The starting design is a 72-residue minibinder that lays two helices against a DUF1573 domain-containing protein from Crocinitomix, mostly along the target's strands.

Target sequence: MKKLILIAGIALTITACTSNEGANDEARRTEYAKFLDSPTTIEYDEEVFNFGEVKEGEMVKHTFKFTNTGDEQLILVNVNGSCGCTVPESWPKHPIAPGEGGEISVVFNTNDRVGKAQKSIRIEANTAPVSTTAVQLVGTVVE

Starting binder: PPEPDDEELQRFFQQFEQMYDRQYQEFEKKNKKKKKSKEEEEKAFVQFSKQMQRRFQRMLAEFYERRRRRQQ

The two are predicted to dock like this:
Amino acid sequence: MKKLILIAGIALTITACTSNEGANDEARRTEYAKFLDSPTTIEYDEEVFNFGEVKEGEMVKHTFKFTNTGDEQLILVNVNGSCGCTVPESWPKHPIAPGEGGEISVVFNTNDRVGKAQKSIRIEANTAPVSTTAVQLVGTVVE
Amino acid sequence: PPEPDDEELQRFFQQFEQMYDRQYQEFEKKNKKKKKSKEEEEKAFVQFSKQMQRRFQRMLAEFYERRRRRQQ
């Protein structure tokens, strides 16, 4: 004559569907601040890419390769073009171990850009002697 | 896209672009005076571009260092 009350506690956690883009950027910046006291070095296989001649309206795509040449983890905090016409397409958001590398893919929109072009891509990272380095796209946009 | 809130950085990029254009015009004048093959012209442009990249990197580093000192 003992019916034991079975209490099954099921915690239903409702996961809110939110955009994580802002949270990922803030978390990455927090990791960057943590790595400021542990800088490393970065080397690019190619610091200047000459895309030659392209017709106006083409998208110039290029991938810059880099290596963490130091002894600490490398984190890329931000990658920006010097103008709205040049934007990063992809770059690693995770730490890069010593001796390992990564890729930075960029796109240059040549619309309304006839003439000689020099477009800079700025990379912010936990690097020494400076935390900001850059690579460049150079070439000619023809009609 | 980067926020335009960093007007000082945007002015730095504009100033570098103006200097690049002047240096490129002088480079182009020197190359027009010489009878060069296509291969020689490409090599000269690559060397010019490397020099400008190193100058850009130094100027950018100086820009951030000056900004950092003002914020101390």
């Amino acid at each position: 004559m003992k019916k034991l009350i079975l209490i099954a506690g099921i915690a239903l956690t409702i996961t809110a569907c939110t955009s994580n883009e802002g949270a990922n950027d803030e978390a990455r910046r927090t990791e960057y601040a943590k790595f400021l006291d542990s800088p490393t070095t970065i080397e690019y296989d190619e610091e200047v890419f000459n895309f030659g001649e392209v017709k106006e309206g083409e998208m110039v795509k290029h991938t810059f390769k880099f290596t963490n040449t130091g002894d600490e983890q490398l984190i890329l905090v931000n990658v920006n073009g010097s103008c709205g016409c040049t934007v990063p397409e992809s770059w690693p958001k995770h730490p890069i171990a010593p001796g390992e590398g990564g890729e930075i893919s960029v796109v240059f929109n040549t619309n309304d850009r006839v003439g000689k072009a020099q477009k800079s891509i700025r990379i912010e990272a936990n690097t020494a002697p400076v935390s900001t380095t850059a690579v460049q796209l150079v070439g000619t946009v023809v009609e | 896209p980067p926020e335009p809130d960093d007007e000082e950085l945007q002015r730095f990029f504009q100033q570098f672009e103006q200097m690049y254009d002047r240096q490129y015009q002088e480079f182009e004048k020197k190359n027009k005076k010489k009878k060069k093959s296509k291969e020689e012209e490409e090599k000269a442009f690559v060397q010019f571009s490397k020099q400008m990249q190193r100058r850009f990197q130094r100027m950018l580093a100086e820009f951030y260092e000056r900004r950092r000192r003002r914020q101390q």

From the binder's first helix, Phe13 touches target Ser82, Phe16 and Tyr20 meet target Gln118, Glu17 pairs with target Lys119, and Tyr24 rests on target Lys116. The second helix contributes Phe45, Gln53, Phe56, Gln57, Leu60 and Tyr64, spanning the target from Asn50 and Val138 to Arg122 and Thr132. All structures and outcomes here are computed predictions, and none is a laboratory measurement. Each variant makes replacements in the best design so far and is compared with it.

Changing Phe45 to Leu, Gln53 to Glu and Leu60 to Phe is expected to reduce affinity. The variant has no reliable placement on the target. These second-helix replacements shrink the side chain on target Asn50 and Val138, charge the one bonded to target Ala134 and Gln136, and enlarge the one on target Arg122 and Thr132. Their effects cannot be separated.

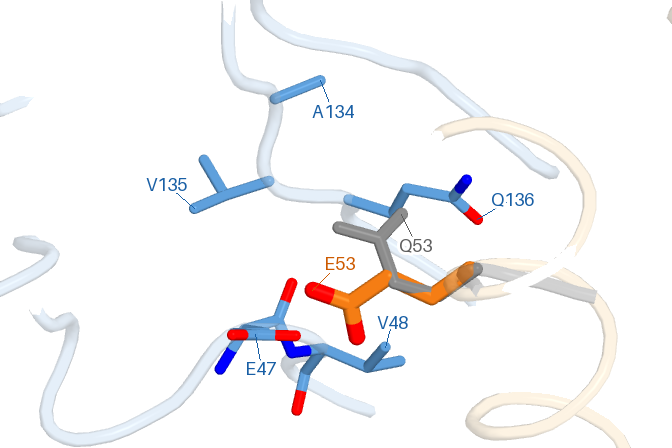
Gln53 to Glu, overlaid on the earlier pose near target Val48, Ala134 and Gln136, with the old side chain gray, the new one orange and target residues blue. These views use one predicted model apiece and draw its polar contacts as dashes; a bond that most other predictions lack is treated as absent in the text.

Gln53 to Phe alone gives a predicted gain and becomes the best design so far. Glutamine hydrogen-bonded to target Gln136 and the Ala134 backbone. The ring gives up those bonds and lies against target Glu47, Val48 and Gln136, suggesting that this patch rewards broad nonpolar coverage. The binder also shifts: Phe13 reaches target Arg122, Tyr64 bonds to target Thr132, and Gln57 loses its bond to the target backbone.

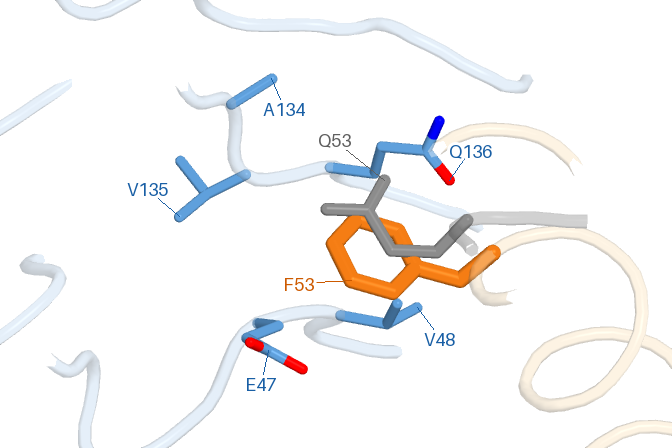
Gln53 to Phe beside target Glu47, Val48 and Gln136.

With Phe13 to Arg, Phe16 to Met and Phe45 to Leu, the predicted effect is strongly negative. No dependable pose emerges. Aromatic rings disappear from both helices, and arginine replaces one that lay against target Ser120 and Arg122. Repulsion between the arginines is plausible but is not tested separately.

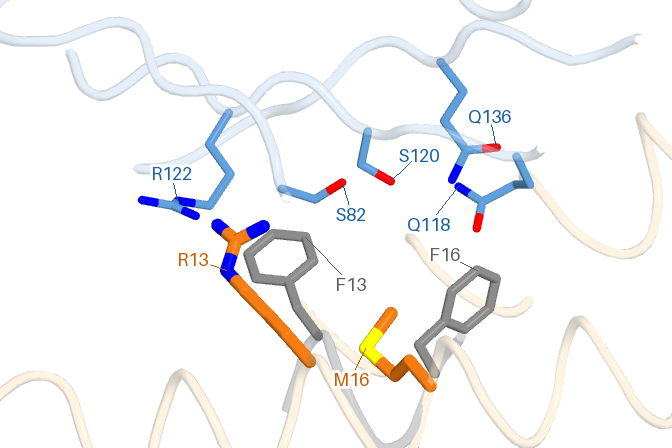
Phe13 to Arg and Phe16 to Met, overlaid on the earlier pose near target Gln118, Ser120 and Arg122.

Tyr24 to His with Phe45 to Tyr comes out far behind in the prediction. Tyr24 rested on target Lys116, and Phe45 on target Asn50, Lys116 and Val138. Both positions remain aromatic, yet the pose becomes uncertain. A smaller ring at 24 or an added hydroxyl at 45 may disturb their shared packing around the lysine.

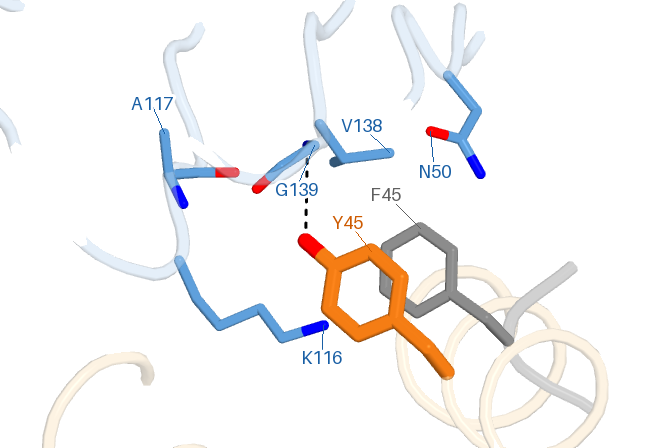
Phe45 to Tyr near target Asn50, Lys116 and Val138.

Combining Glu3 to Asn, Phe45 to Met and Phe56 to Lys brings a large predicted loss. Glu3, in the binder's opening loop, formed a salt bridge with target Arg122, while Phe56 touched target Ala134. Lysine at that nonpolar contact could be costly, as could losing the ring at 45, but the variant has no trustworthy pose to inspect.

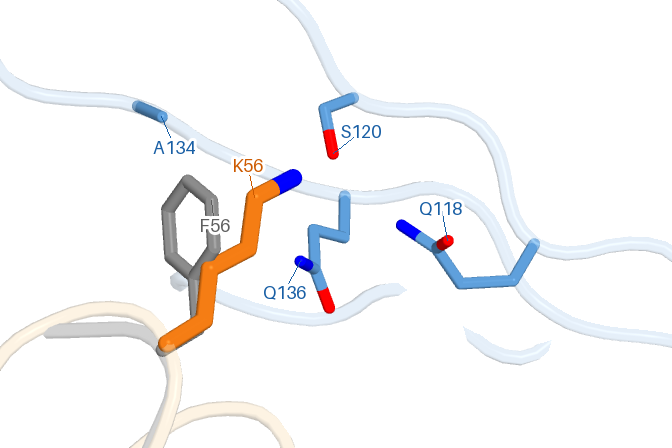
Phe56 to Lys, overlaid on the earlier pose near target Ser120, Ala134 and Gln136.

Lys50 to Gln with Phe56 to Leu is expected to enhance affinity, and both are carried forward. Binder position 50 makes no lasting target contact before or after. Leu56 only grazes target Ser120, Ala134 and Gln136, while Phe13 now reaches Ala134. The smaller side chain may make room for Phe13, although removing the lysine's charge could also contribute.

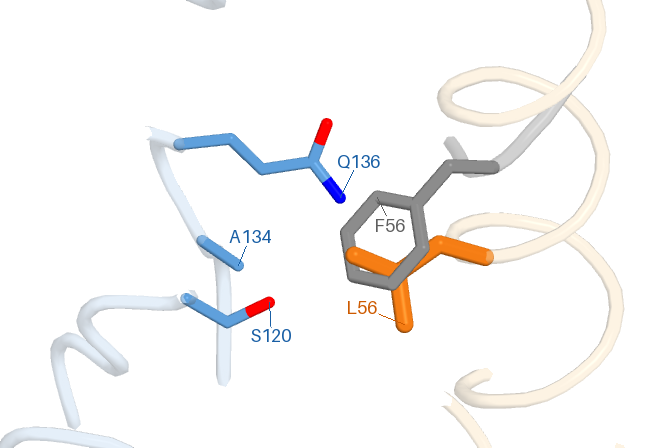
Phe56 to Leu beside target Ser120, Ala134 and Gln136.

Pro1 to Ile, Glu3 to Met and Phe45 to Leu together are expected to reduce affinity sharply. In the best design so far, Pro1 brushes target Arg29 and Glu3 forms a salt bridge with it. This variant removes that charge pair along with the ring on target Lys116 and Val138, and the binder finds no convincing position.

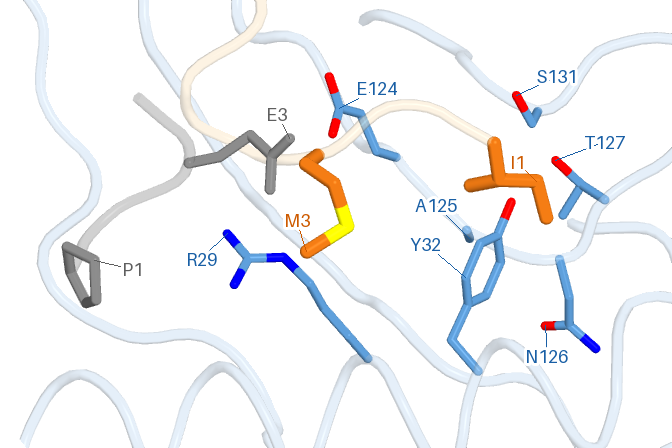
Pro1 to Ile and Glu3 to Met, overlaid on the earlier pose near target Arg29.

Glu3 to Ser, Gln14 to Glu and Ala61 to Glu leave predicted affinity about the same, so they are not kept. Position 3 loses its salt bridge to target Arg29, and position 14 its faint contact with target Ser82. Glu61 reaches target Pro129 and Val130, where alanine only skimmed the valine. These contacts seem minor, unless their changes cancel.

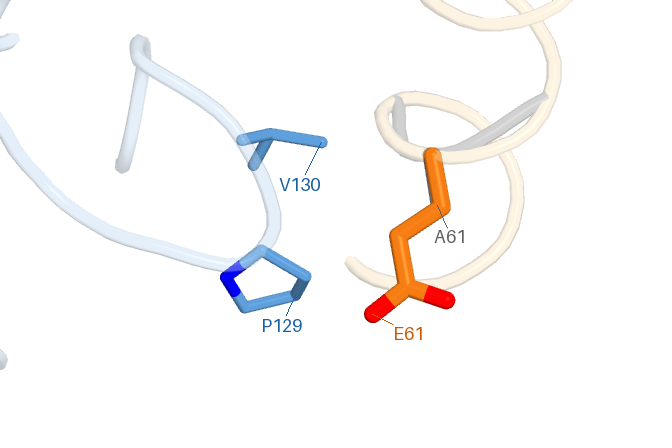
Ala61 to Glu near target Pro129 and Val130, with the old binder overlaid on the new pose.

For Tyr64 to Arg, the predicted effect is strongly negative. Tyrosine, late in the second helix, covered target Val130 and Thr132 and hydrogen-bonded to the threonine. Arginine leaves the pose unresolved, so a flexible, charged chain appears to be a poor substitute for a ring here.

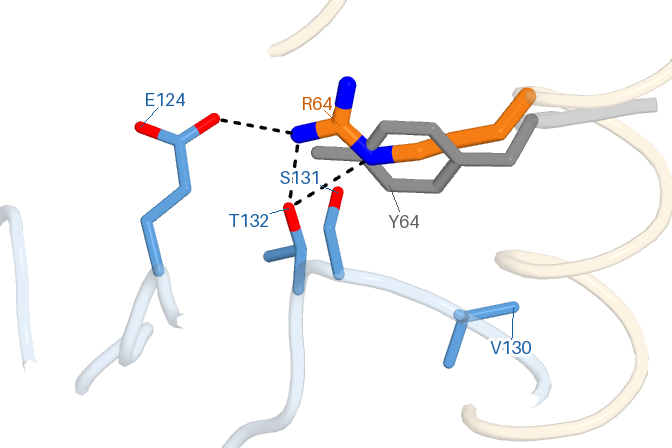
Tyr64 to Arg near target Val130 and Thr132.

Tyr64 to Phe comes out level in the prediction and is not adopted. The ring still covers target Val130 and Thr132, but without a hydroxyl the hydrogen bond is gone. Read alongside the arginine result, this suggests that ring packing matters more than the bond.

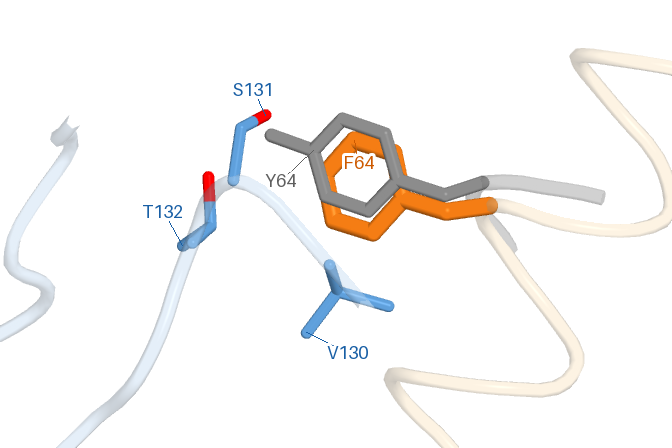
Tyr64 to Phe beside target Val130 and Thr132.

A large predicted loss follows Glu3 to Ile with Phe16 to Trp. Ile3 trades the salt bridge for packing against target Asp25, Arg29 and Asn78. Where Phe16 rested on target Gln118, tryptophan makes only glancing contact with Gln118, Ser120 and Gln136. Binder Leu9 and Phe13 lose contact with target Arg122 and Ser120, respectively, despite new contacts elsewhere. The bulkier ring may unsettle the first helix, though Ile3 could share responsibility.

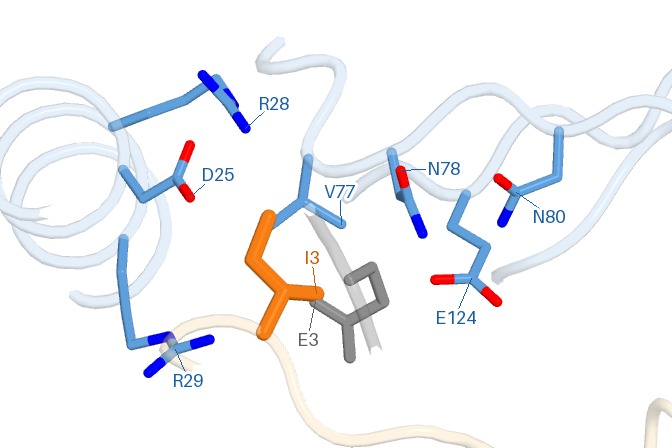
Glu3 to Ile near target Asp25, Arg29 and Asn78.

Phe16 to Lys alone falls far behind in the prediction. The packing on target Gln118 vanishes, and lysine finds no stable partner. New second-helix contacts, including Glu42 with target Asn50, do not compensate. The flat ring at 16 therefore seems important even though its partner is polar.

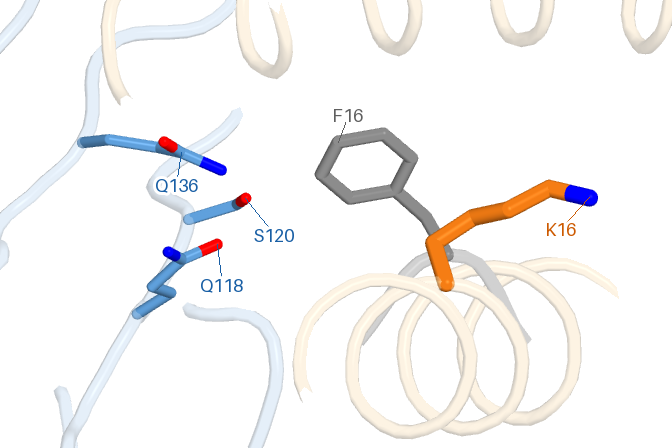
Phe16 to Lys near target Gln118, Ser120 and Gln136.

Pro1 to Gly with Phe13 to Glu has a roughly neutral predicted effect and is set aside. Position 1 swaps a light touch on target Arg29 for one on Asn80. Phe13 lay against target Ser120, Arg122 and Ala134, whereas glutamate touches Ser82 and forms a salt bridge with Arg122. The binder shifts, breaking the Glu17 salt bridge and Tyr64 hydrogen bond, so the new charge pair may simply offset these losses.

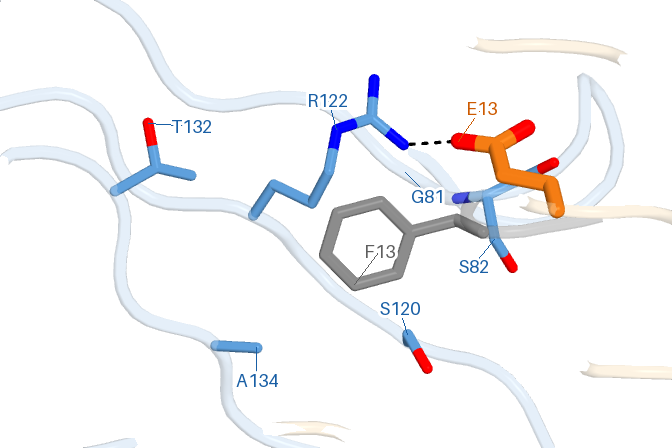
Phe13 to Glu near target Ser82, Ser120, Arg122 and Ala134.

Phe45 to Leu with Ala61 to Leu is expected to reduce affinity greatly. Phe45 covered target Lys116 and Val138, and Ala61 skimmed target Val130. The pose is again uncertain, as in every variant that replaces Phe45. This implicates the ring, although it is never changed alone and Leu61 may also contribute.

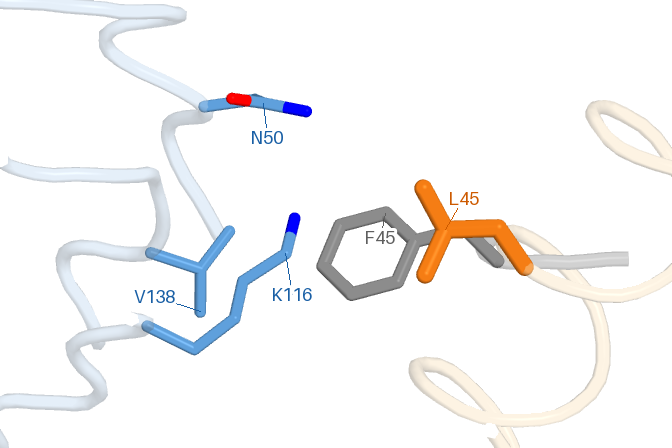
Phe45 to Leu near target Asn50, Lys116 and Val138.

Phe53 to Ile produces a large predicted loss. Isoleucine still touches target Glu47, Val48 and Gln136 but misses Ala134. Phe13 also loses target Ala134, and Glu17 parts from target Lys119. Being hydrophobic is apparently not enough at 53: the ring's reach and shape may help seat both helices.

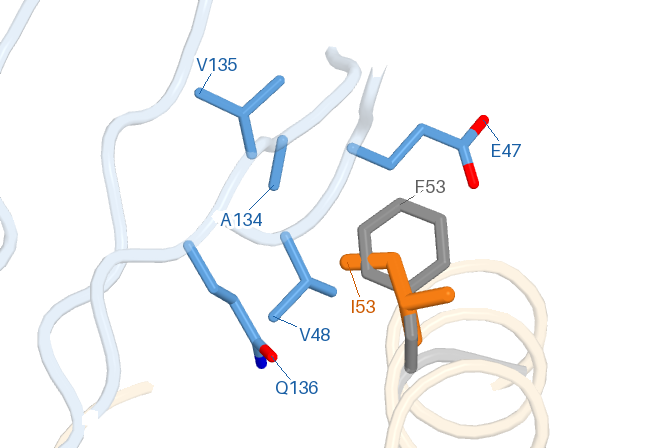
Phe53 to Ile beside target Glu47, Val48, Ala134 and Gln136.

Phe16 to Tyr, Val46 to Asn and Tyr64 to His come out ahead in the prediction, giving a new best design so far. Tyr16 keeps the packing on target Gln118 and adds a hydrogen bond to Gln136. Asn46 bonds to target Asn50, where valine had no lasting contact. His64 preserves the packing on target Val130 and Thr132 and the bond to Thr132. Adding polar bonds while keeping the rings plausibly helps, but no single replacement can take the credit.

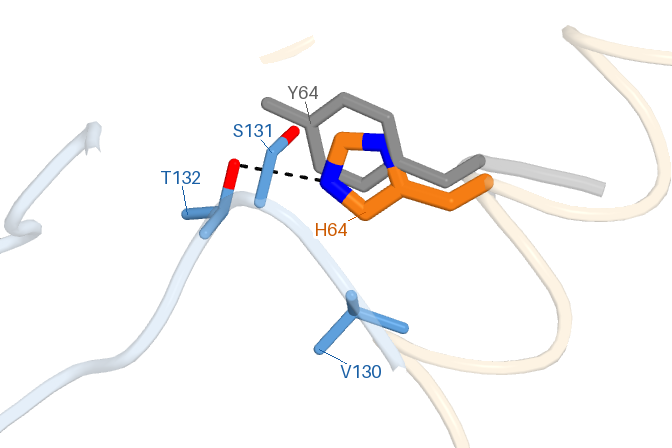
Tyr64 to His beside target Val130 and Thr132.

Gln57 to Ser leaves predicted affinity essentially unchanged, and glutamine stays. It only brushed target Glu47, and the shorter serine makes no consistent contact. Position 57 appears to contribute little in this pose.

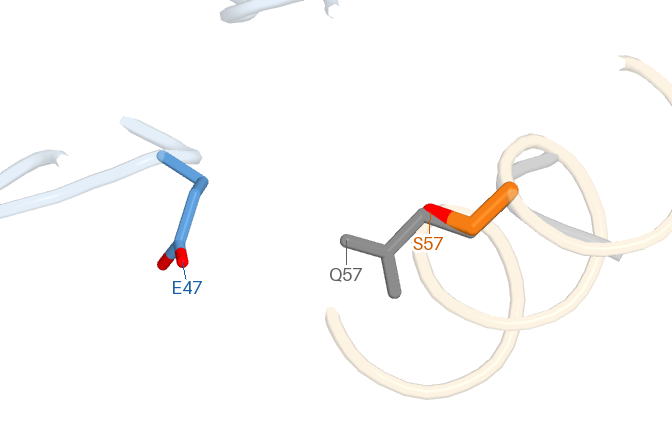
Gln57 to Ser near target Glu47.

The best design overall carries Phe16 to Tyr, Val46 to Asn, Lys50 to Gln, Gln53 to Phe, Phe56 to Leu and Tyr64 to His. It comes out far ahead of the start in the prediction, with a confidently modelled interface.

Final binder: PPEPDDEELQRFFQQYEQMYDRQYQEFEKKNKKKKKSKEEEEKAFNQFSQQMFRRLQRMLAEFHERRRRRQQ

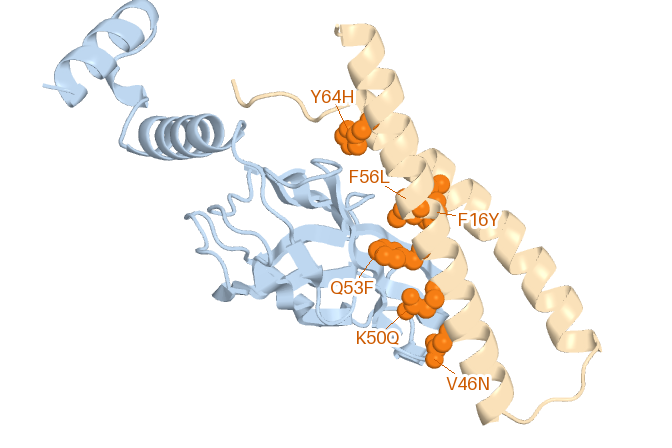
The whole final complex, with the target pale blue, the binder pale orange and side chains that differ from the start as orange spheres.

Against this target, the predictions favor aromatic rings lying across the strands and adjoining loops. The clearest cases are binder Phe53 over target Glu47, Val48, Ala134 and Gln136, phenylalanine or tyrosine at 16 against target Gln118, and tyrosine, phenylalanine or histidine at 64 over target Val130 and Thr132. Phe45 on target Asn50, Lys116 and Val138 is also worth keeping, though its evidence comes from combined replacements.

Around these, the favored design has Leu9 and Phe13 against target Arg122, Tyr20 on target Gln118, Tyr24 on target Lys116, Leu60 on target Thr132, and a modest nonpolar side chain at 56. Glu17 pairs with target Lys119, while Tyr16 and Asn46 add hydrogen bonds without sacrificing a ring. Positions 1 and 57 look permissive, and 13 can accept glutamate. The predictions argue against lysine at 16, arginine at 64, isoleucine at 53 and, less directly, tryptophan at 16 or the substitutes tried for Phe45.